# Nanobody design against a bacterial VOC domain protein

The target is a bacterial protein containing a VOC domain. Its site is a surface of strands bordered by a helix and several loops, with acidic residues lying beside hydrophobic patches.

Target sequence: MSLKFSPGKNIAIKVPNHEFEQTVAFYADILGLTRLSLQDVDAVDSVAFEFGDKNLWIDAVDNLSQAEVWLEIATNSIEEAANYLEQKGVSRRDKIEPLPSGLKGFWISSPTNIIHLIHEEPVSR

Starting nanobody: QVQLQESGGGLVQAGGSLRLSCAASGTISSSDSMGWYRQAPGKEREFVAAIRSETFIKYADSVKGRFTISRDNAKNTVYLQMNSLKPEDTAVYYCAVIRSGYMGRSPKDYWGQGTQVTVSS

This is the structural model for those sequences.
């Protein structure tokens, strides 16, 4: 199986803590986007919205002076993706944010320092 | 891998005060929030208060001005000071560690067993 990259489902806007509630209100109340419910109890520092075929996340983070957009790229093989991107000189950002246990992925910086998650999707057609 | 133990619940008259404590065992990331939820009989569990840092503290509207959440990182403990208690505050109070969501992944939350708070008129 040849290595493949495709757009992931998620887009995150990381915001400074003090901008979080007004940003959520902008998308929810002013723009009227549909808020997604993740479980019985929502996270206190993150909200997701429907955004076409994507999920748009608003995440509050502590050490951020200005909002950033983070993107997701899916791959069919995380090990081959890691080797390929290393050979191409792509910068890893392994410590920028913890990943959930069991998720096969790693963070990179694009040449303009936009953070991307490289994430192995479950096998599909 | 994180265990939470609440304490400080009890019976109190309306207008009184209680201080809840929740001690966590195990490692809690600085990016995770700790907080309190409550559930009254026959009702759904509802958010009360959460703290991640001095710059990220949230309260439910029903408790603003009466409850104060704080965190002692050295003791790995979160506190909820509850003043001006009302009968409507009667519930089981649960401590939680709420991990930050990662883009489309549900965080794994850790919950305590709960402590009863009963406010009599």
């Amino acid at each position: 199986m040849s290595l493949k990259f495709s757009p992931g489902k998620n887009i995150a806007i990381k915001v400074p803590n003090h901008e979080f509630e007004q940003t959520v209100a902008f998308y929810a109340d002013i723009l009227g986007l549909t808020r997604l419910s993740l479980q019985d109890v929502d996270a206190v520092d993150s909200v997701a919205f429907e955004f076409g075929d994507k999920n748009l996340w608003i995440d509050a983070v502590d050490n951020l002076s200005q909002a950033e957009v983070w993107l997701e790229i899916a791959t069919n093989s995380i090990e081959e993706a890691a080797n390929y991107l290393e050979q191409k000189g792509v910068s890893r950002r392994d410590k920028i944010e913890p990943l959930p246990s069991g998720l096969k992925g790693f963070w990179i910086s694009s040449p303009t320092n936009i953070i991307h998650l490289i994430h192995e999707e479950p096998v599909s057609r | 891998q994180v265990q939470l133990q609440e304490s400080g619940g009890g019976l109190v008259q309306a207008g009184g005060s209680l201080r809840l404590s929740c001690a966590a065992s195990g490692t809690i990331s600085s990016s995770d929030s700790m907080g309190w939820y409550r559930q009254a009989p026959g009702k759904e569990r509802e958010f009360v208060a959460a703290i991640r840092s001095e710059t990220f503290i949230k309260y439910a509207d029903s408790v603003k001005g009466r409850f104060t959440i704080s965190r002692d990182n050295a003791k790995n403990t979160v506190y909820l000071q509850m003043n001006s208690l009302k009968p409507e505050d009667t519930a089981v109070y649960y401590c939680a560690v709420i991990r930050s969501g990662y883009m489309g992944r549900s965080p794994k939350d850790y919950w305590g067993q709960g402590t009863q708070v009963t406010v009599s008129s």

All structures and binding effects described here are computed, and none has been measured. Numbering runs sequentially along each chain, without an antibody scheme. Each mutant is built on and compared with the working design, the best so far, and swaps always refer to the binder.

At the start, the binder's CDR2 meets target N17, F20, V44, D45, A60 and D62. CDR3 reaches the strands and the loop around target P100, while framework residues touch target V41 and V44.

## Contacts of CDR2 and CDR3

R52H+Y102L is predicted to weaken binding greatly, and no reliable pose emerges. Binder R52 forms salt bridges with target D45 and D62 and hydrogen bonds to N17 and the A60 backbone, a network that a shorter, mostly neutral histidine is unlikely to maintain. Binder Y102 lies against target L99, P100, L103, W107 and L117, so either swap could be responsible.

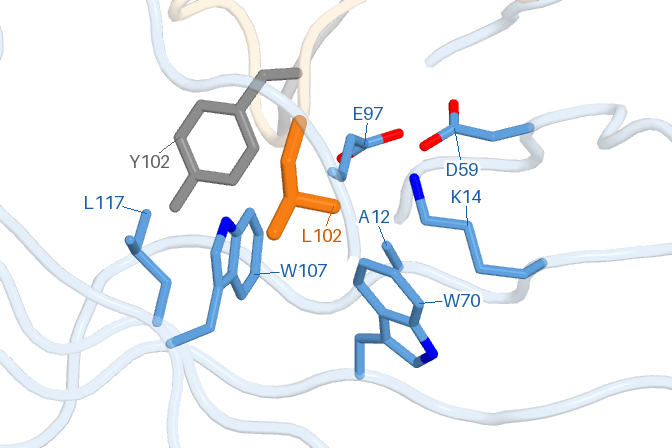
Y102L near target W70, W107 and L117, with the old side chain in gray, the new one in orange and target residues in blue. These views use one predicted model apiece and draw its polar contacts as dashes; a bond that most other predictions lack is treated as absent in the text.

A50F+S106F+D109Y is strongly disfavored by the calculation, which cannot place the binder with confidence. Binder A50 sits against target V44, where a phenyl ring may not fit, whereas binder S106 and D109 only graze target Q39. Crowding at 50 is plausible, but this mutant does not isolate it.

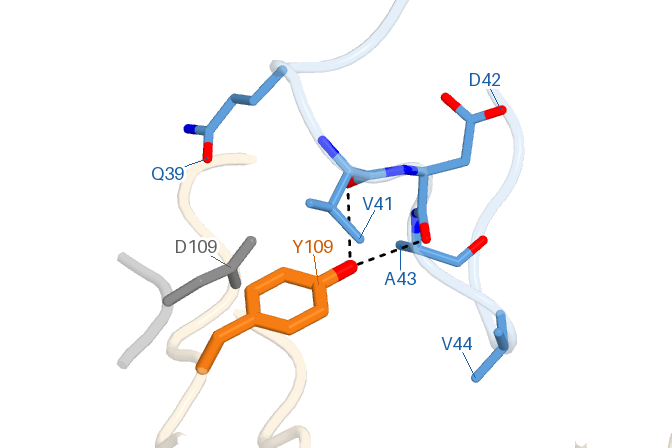
D109Y beside target Q39, V41, D42 and A43.

Y102F+G104D leaves predicted binding about the same. The phenylalanine retains target W107 and L117 and trades the contacts around P100 for N10, I11 and A12, while the aspartate finds no steady partner. The tyrosine hydroxyl appears dispensable here, and the starting design stays.

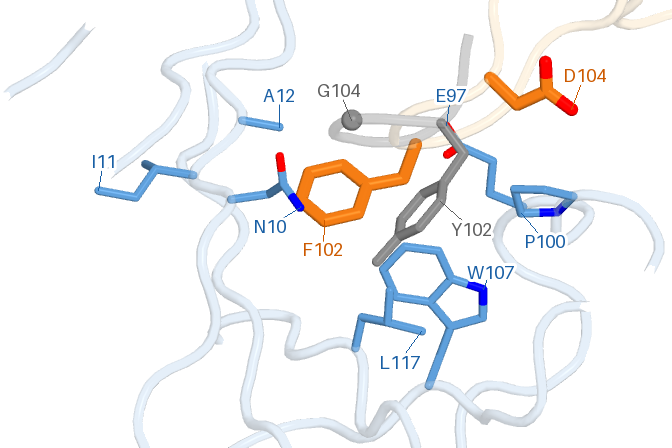
Y102F+G104D with target N10, A12, W107 and L117.

## Around the target's V44 and D62

S53H is expected to hurt, and its pose is uncertain. Binder S53 hydrogen bonds to target D62. Histidine can also donate a hydrogen bond, but its ring probably cannot adopt the geometry of the small hydroxyl.

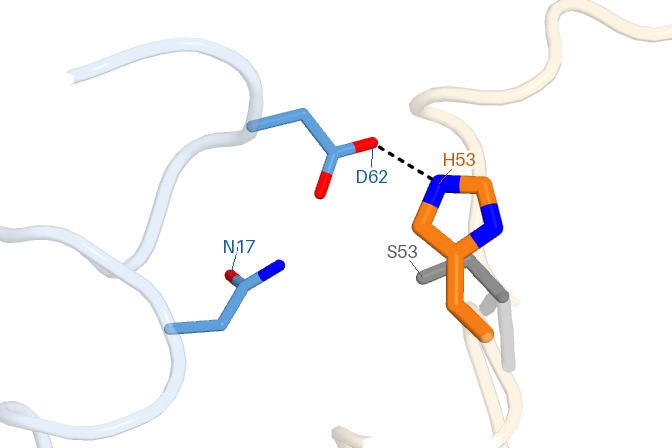
S53H next to target N17 and D62.

With S53A+F56D, the modelled interface deteriorates sharply and has no dependable arrangement. Alanine cannot make the hydrogen bond to target D62. Binder F56 covers target N17, F20, V44, D45 and A60, so aspartate would remove a broad nonpolar surface and bring negative charge close to D45. The two effects cannot be separated.

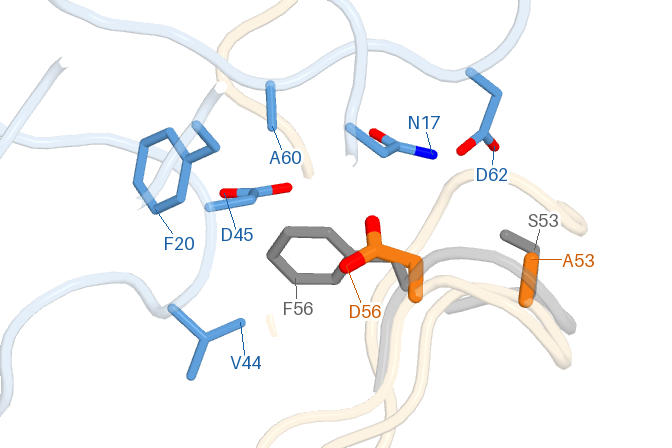
S53A+F56D laid onto the earlier pose, with target F20, V44, D45 and D62.

A50D alone is predicted to weaken binding severely, again without a trustworthy pose. Alanine's methyl group suits target V44, whereas a carboxylate there would probably lose water without gaining a partner. Together with the A50F mutant, this suggests a position that needs to be small and nonpolar.

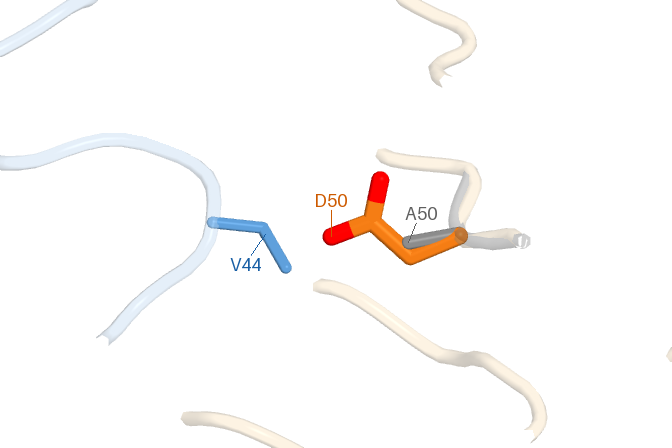
A50D laid onto the earlier pose, beside target V44.

The calculation disfavors S33R+Y102W and settles on no clear binding mode. Binder S33, in CDR1, brushes target V44 and D45. Arginine might complement that acid, but both swaps add bulk, and either could crowd the interface.

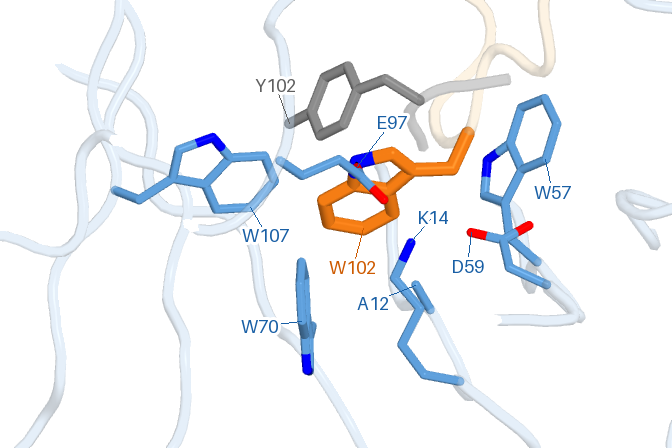
Y102W among target K14, W57, W70 and W107.

## The strand surface and neighbouring loops

M103F+S106F+D109Y is predicted to strengthen binding and becomes the working design. Binder M103 touched target N10, I11, A12 and W57. The phenylalanine gives up I11 but adds W70, L71, E72, W107 and L117, plausibly filling this aromatic-rich surface better, and its backbone hydrogen bonds to target E97.

Binder Y109 now rests on target V41 and D42 and bonds to the D42 backbone, while binder F106 still only skims target Q39. No single swap can be credited, but the return of S106F and D109Y casts more suspicion on A50F in the earlier combination.

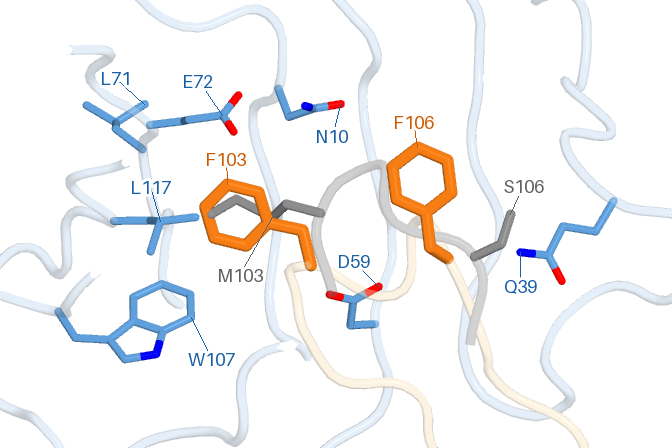
M103F+S106F with target N10, Q39, E72, W107 and L117.

R52I is expected to hurt binding. The binder adopts a different pose, in which isoleucine touches target E121 and its backbone bonds to target K9. The salt bridges from this position to target D45 and D62 disappear, suggesting that arginine helps set the binder's orientation.

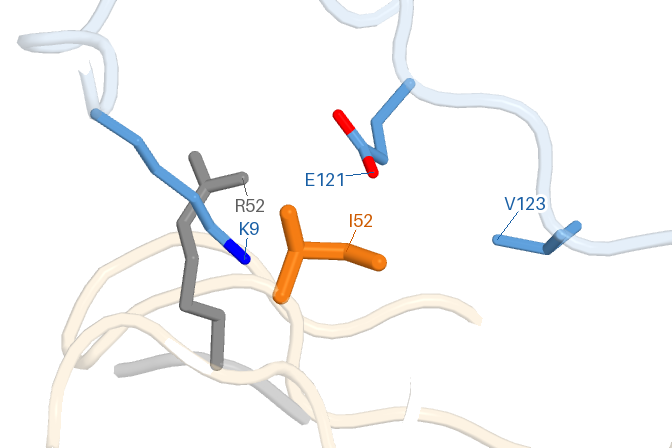
R52I near target K9, E121 and V123, with the old binder laid onto the new pose.

For S100K+F103P, the modelled interface deteriorates. Lysine turns binder S100's hydrogen bond with target D45 into a salt bridge, but proline makes only glancing contacts where binder F103 was extensively packed. The backbone bonds from binder 102 and 103 to target E97 also go. Losing the ring is the likelier cause.

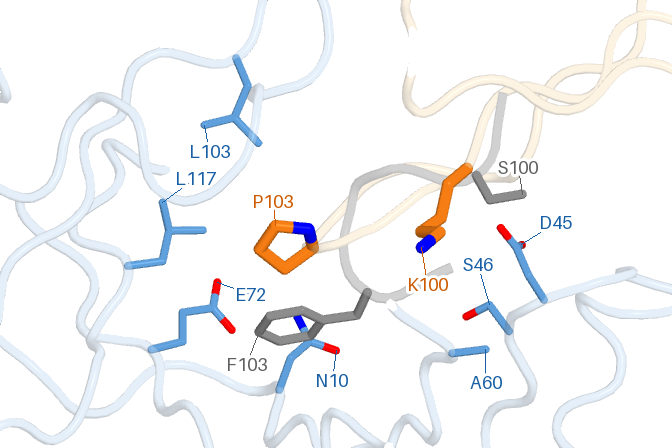
S100K+F103P near target N10, D45, E72 and L117, with the old binder laid onto the new pose.

G101S+F106L+P107V makes no appreciable difference to predicted binding and is not kept. The serine stays peripheral, the leucine reaches target P100, and the valine keeps target A43 but lets go of Q39. Binder F47 loses target V44 and binder F103 loses its bond to target E97, so gains and losses may cancel.

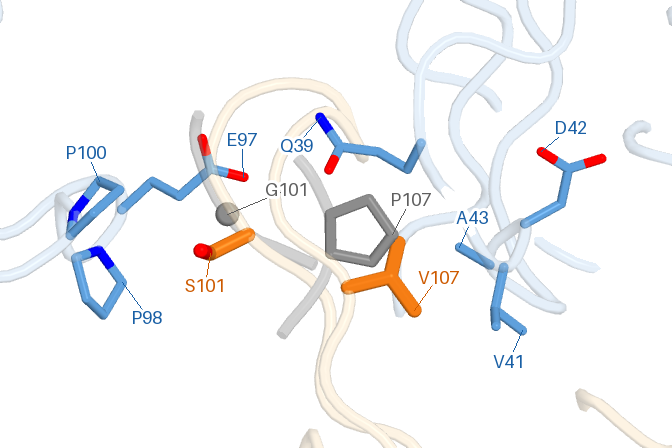
G101S+P107V with target Q39, A43, P98 and P100.

P107V by itself is strongly favored by the calculation and joins the working design. Valine touches target Q39 and A43 just as proline did, and framework Y37 and F47 actually lose their contacts with target V41 and V44. The contacts do not explain the gain, though releasing proline's backbone constraint may let CDR3 settle better. The previous mutant's other two swaps apparently masked this effect.

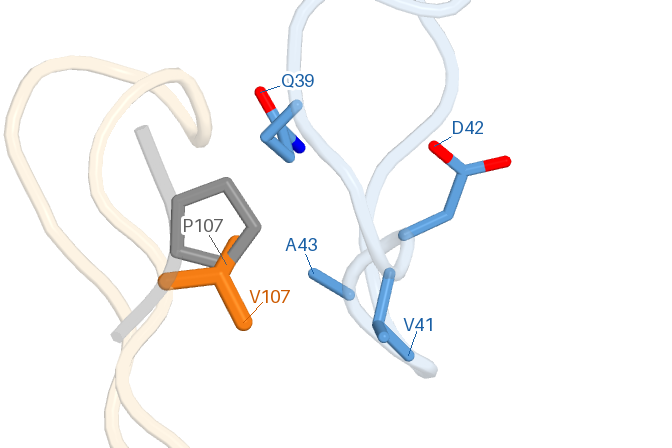
P107V against target Q39, V41, D42 and A43.

## Between the target's D45 and its proline-rich loop

S100K+G101Y+Y102W is predicted to weaken binding, despite promising local contacts. The lysine forms salt bridges with target D45 and D59, and the new tyrosine covers target P98, L99 and P100. Tryptophan keeps the hydrogen bond to target E72 but loses binder Y102's backbone bonds to target E97 and P98. In CDR2, A50, S53 and T55 lose their contacts with target V44, D62 and N17 respectively, hinting that the enlarged CDR3 shifts the binder.

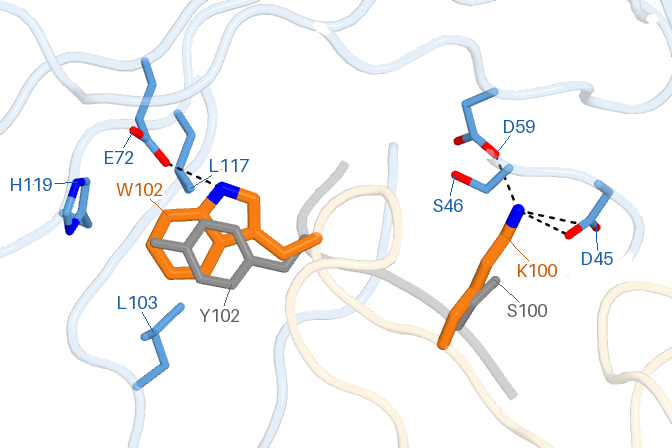
S100K+Y102W with target D45, D59, E72 and H119.

F103L+G104K is expected to hurt considerably. Of binder F103's many partners, leucine retains only target W107. The lysine gains a salt bridge to target D45 and touches S46 and W57, which evidently does not compensate. The smaller side chain at 103, the loss of a flexible glycine, or both may be responsible.

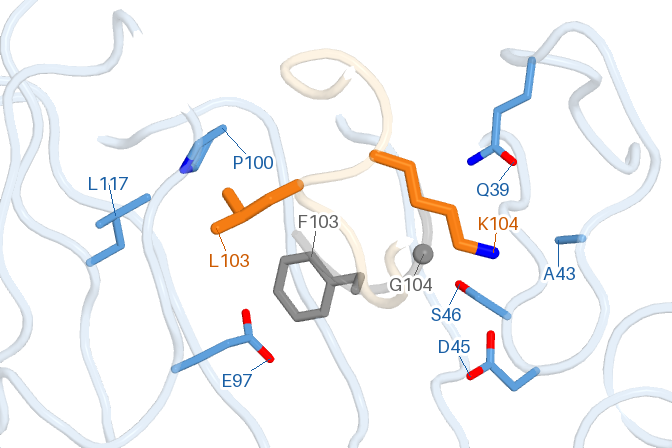
F103L+G104K near target D45, S46 and L117, with the old binder laid onto the new pose.

K58E+G101N brings a large predicted loss of binding and leaves the pose unresolved. Binder K58 hydrogen bonds to the backbone of target V44. Glutamate cannot donate that bond and adds negative charge near an acidic surface. Binder G101 has only faint contact with target E97 and P98, though asparagine may contribute too.

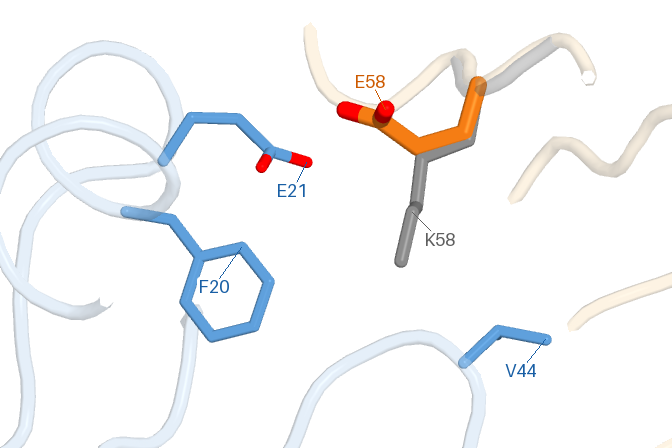
K58E laid onto the earlier pose, with target F20, E21 and V44.

With S100K+G101Y, the modelled interface improves, and both swaps are carried forward. Where serine bonded only to target D45, lysine pairs with D45 and D59, bonds to the D45 and A60 backbones and touches A43. Binder Y101 lays its ring across target P98, L99 and P100, a nonpolar stretch that glycine left largely uncovered.

Binder Y102 gives up its contacts with target P98 and P100, but the CDR2 contacts survive. Since the earlier triple differs only by Y102W, tryptophan accounts for that mutant's predicted loss.

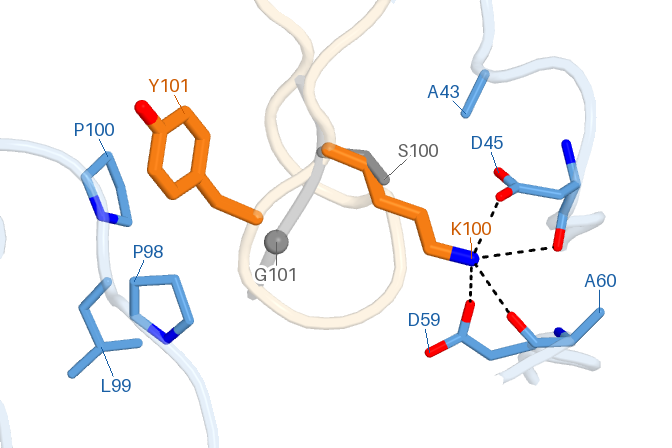
S100K+G101Y with target D45, D59, P98, L99 and P100.

Y102L leaves predicted binding essentially unchanged and is not adopted. Leucine loses the hydrogen bonds to target E72 and E97 but nestles against L99, P100, W107 and L117, while binder R105 picks up a salt bridge to target E72. This tolerance points to R52H as the main liability in the first mutant, although the surrounding CDR3 has since changed.

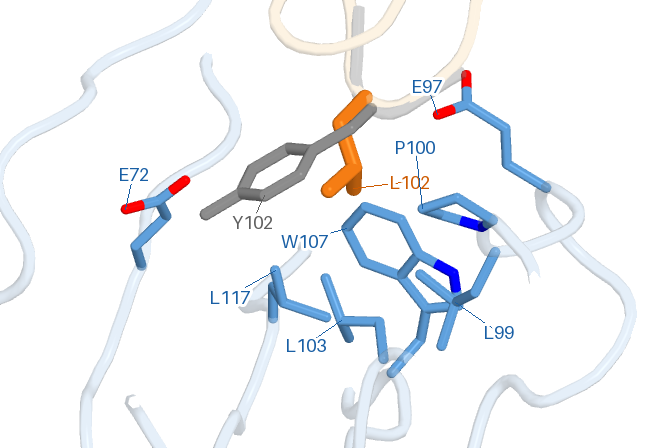
Y102L among target E72, L99, P100, W107 and L117.

## What the target wants from a binder

The best design carries S100K+G101Y+M103F+S106F+P107V+D109Y. It is predicted to bind far more strongly than the start, and its interface is modelled with confidence.

Final sequence: QVQLQESGGGLVQAGGSLRLSCAASGTISSSDSMGWYRQAPGKEREFVAAIRSETFIKYADSVKGRFTISRDNAKNTVYLQMNSLKPEDTAVYYCAVIRKYYFGRFVKYYWGQGTQVTVSS

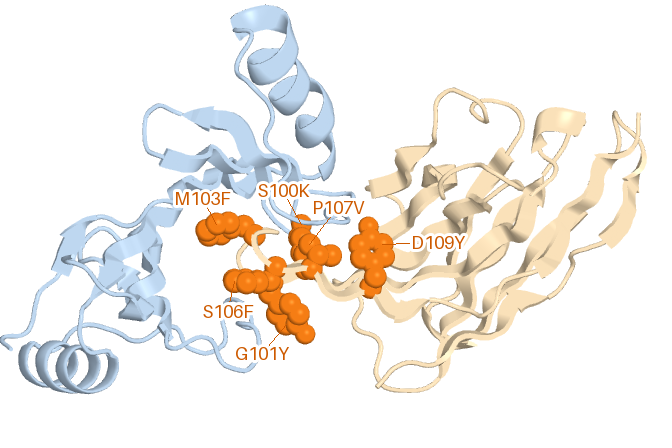
The final complex, with the target in pale blue, the binder in pale orange and side chains that differ from the start as orange spheres.

The predictions favor keeping the CDR2 side intact. It offers a small nonpolar residue at 50 against target V44, arginine at 52 for target D45 and D62, and a small hydroxyl at 53 for D62. The binder's F56 ring and K58 donor also look worth keeping, though they were changed only in combinations.

In CDR3, the predictions favor lysine at 100 for target D45 and D59 together with tyrosine at 101 over the proline-rich loop. Position 102 accepts tyrosine or leucine, and accepted phenylalanine in an early combination. Phenylalanine is preferred at 103, over target N10, A12, W57 and W107, and valine at 107, beside target A43. Binder F106 and Y109 end up on target P100 and V41 respectively, but their separate value is untested.

The calculations argue against acidic swaps at binder 50, 56 and 58, extra bulk at 50 or 53, replacing R52, tryptophan at 102 and a smaller residue at 103. Added salt bridges to this acidic target are favored only when the existing packing and CDR2 contacts are largely preserved.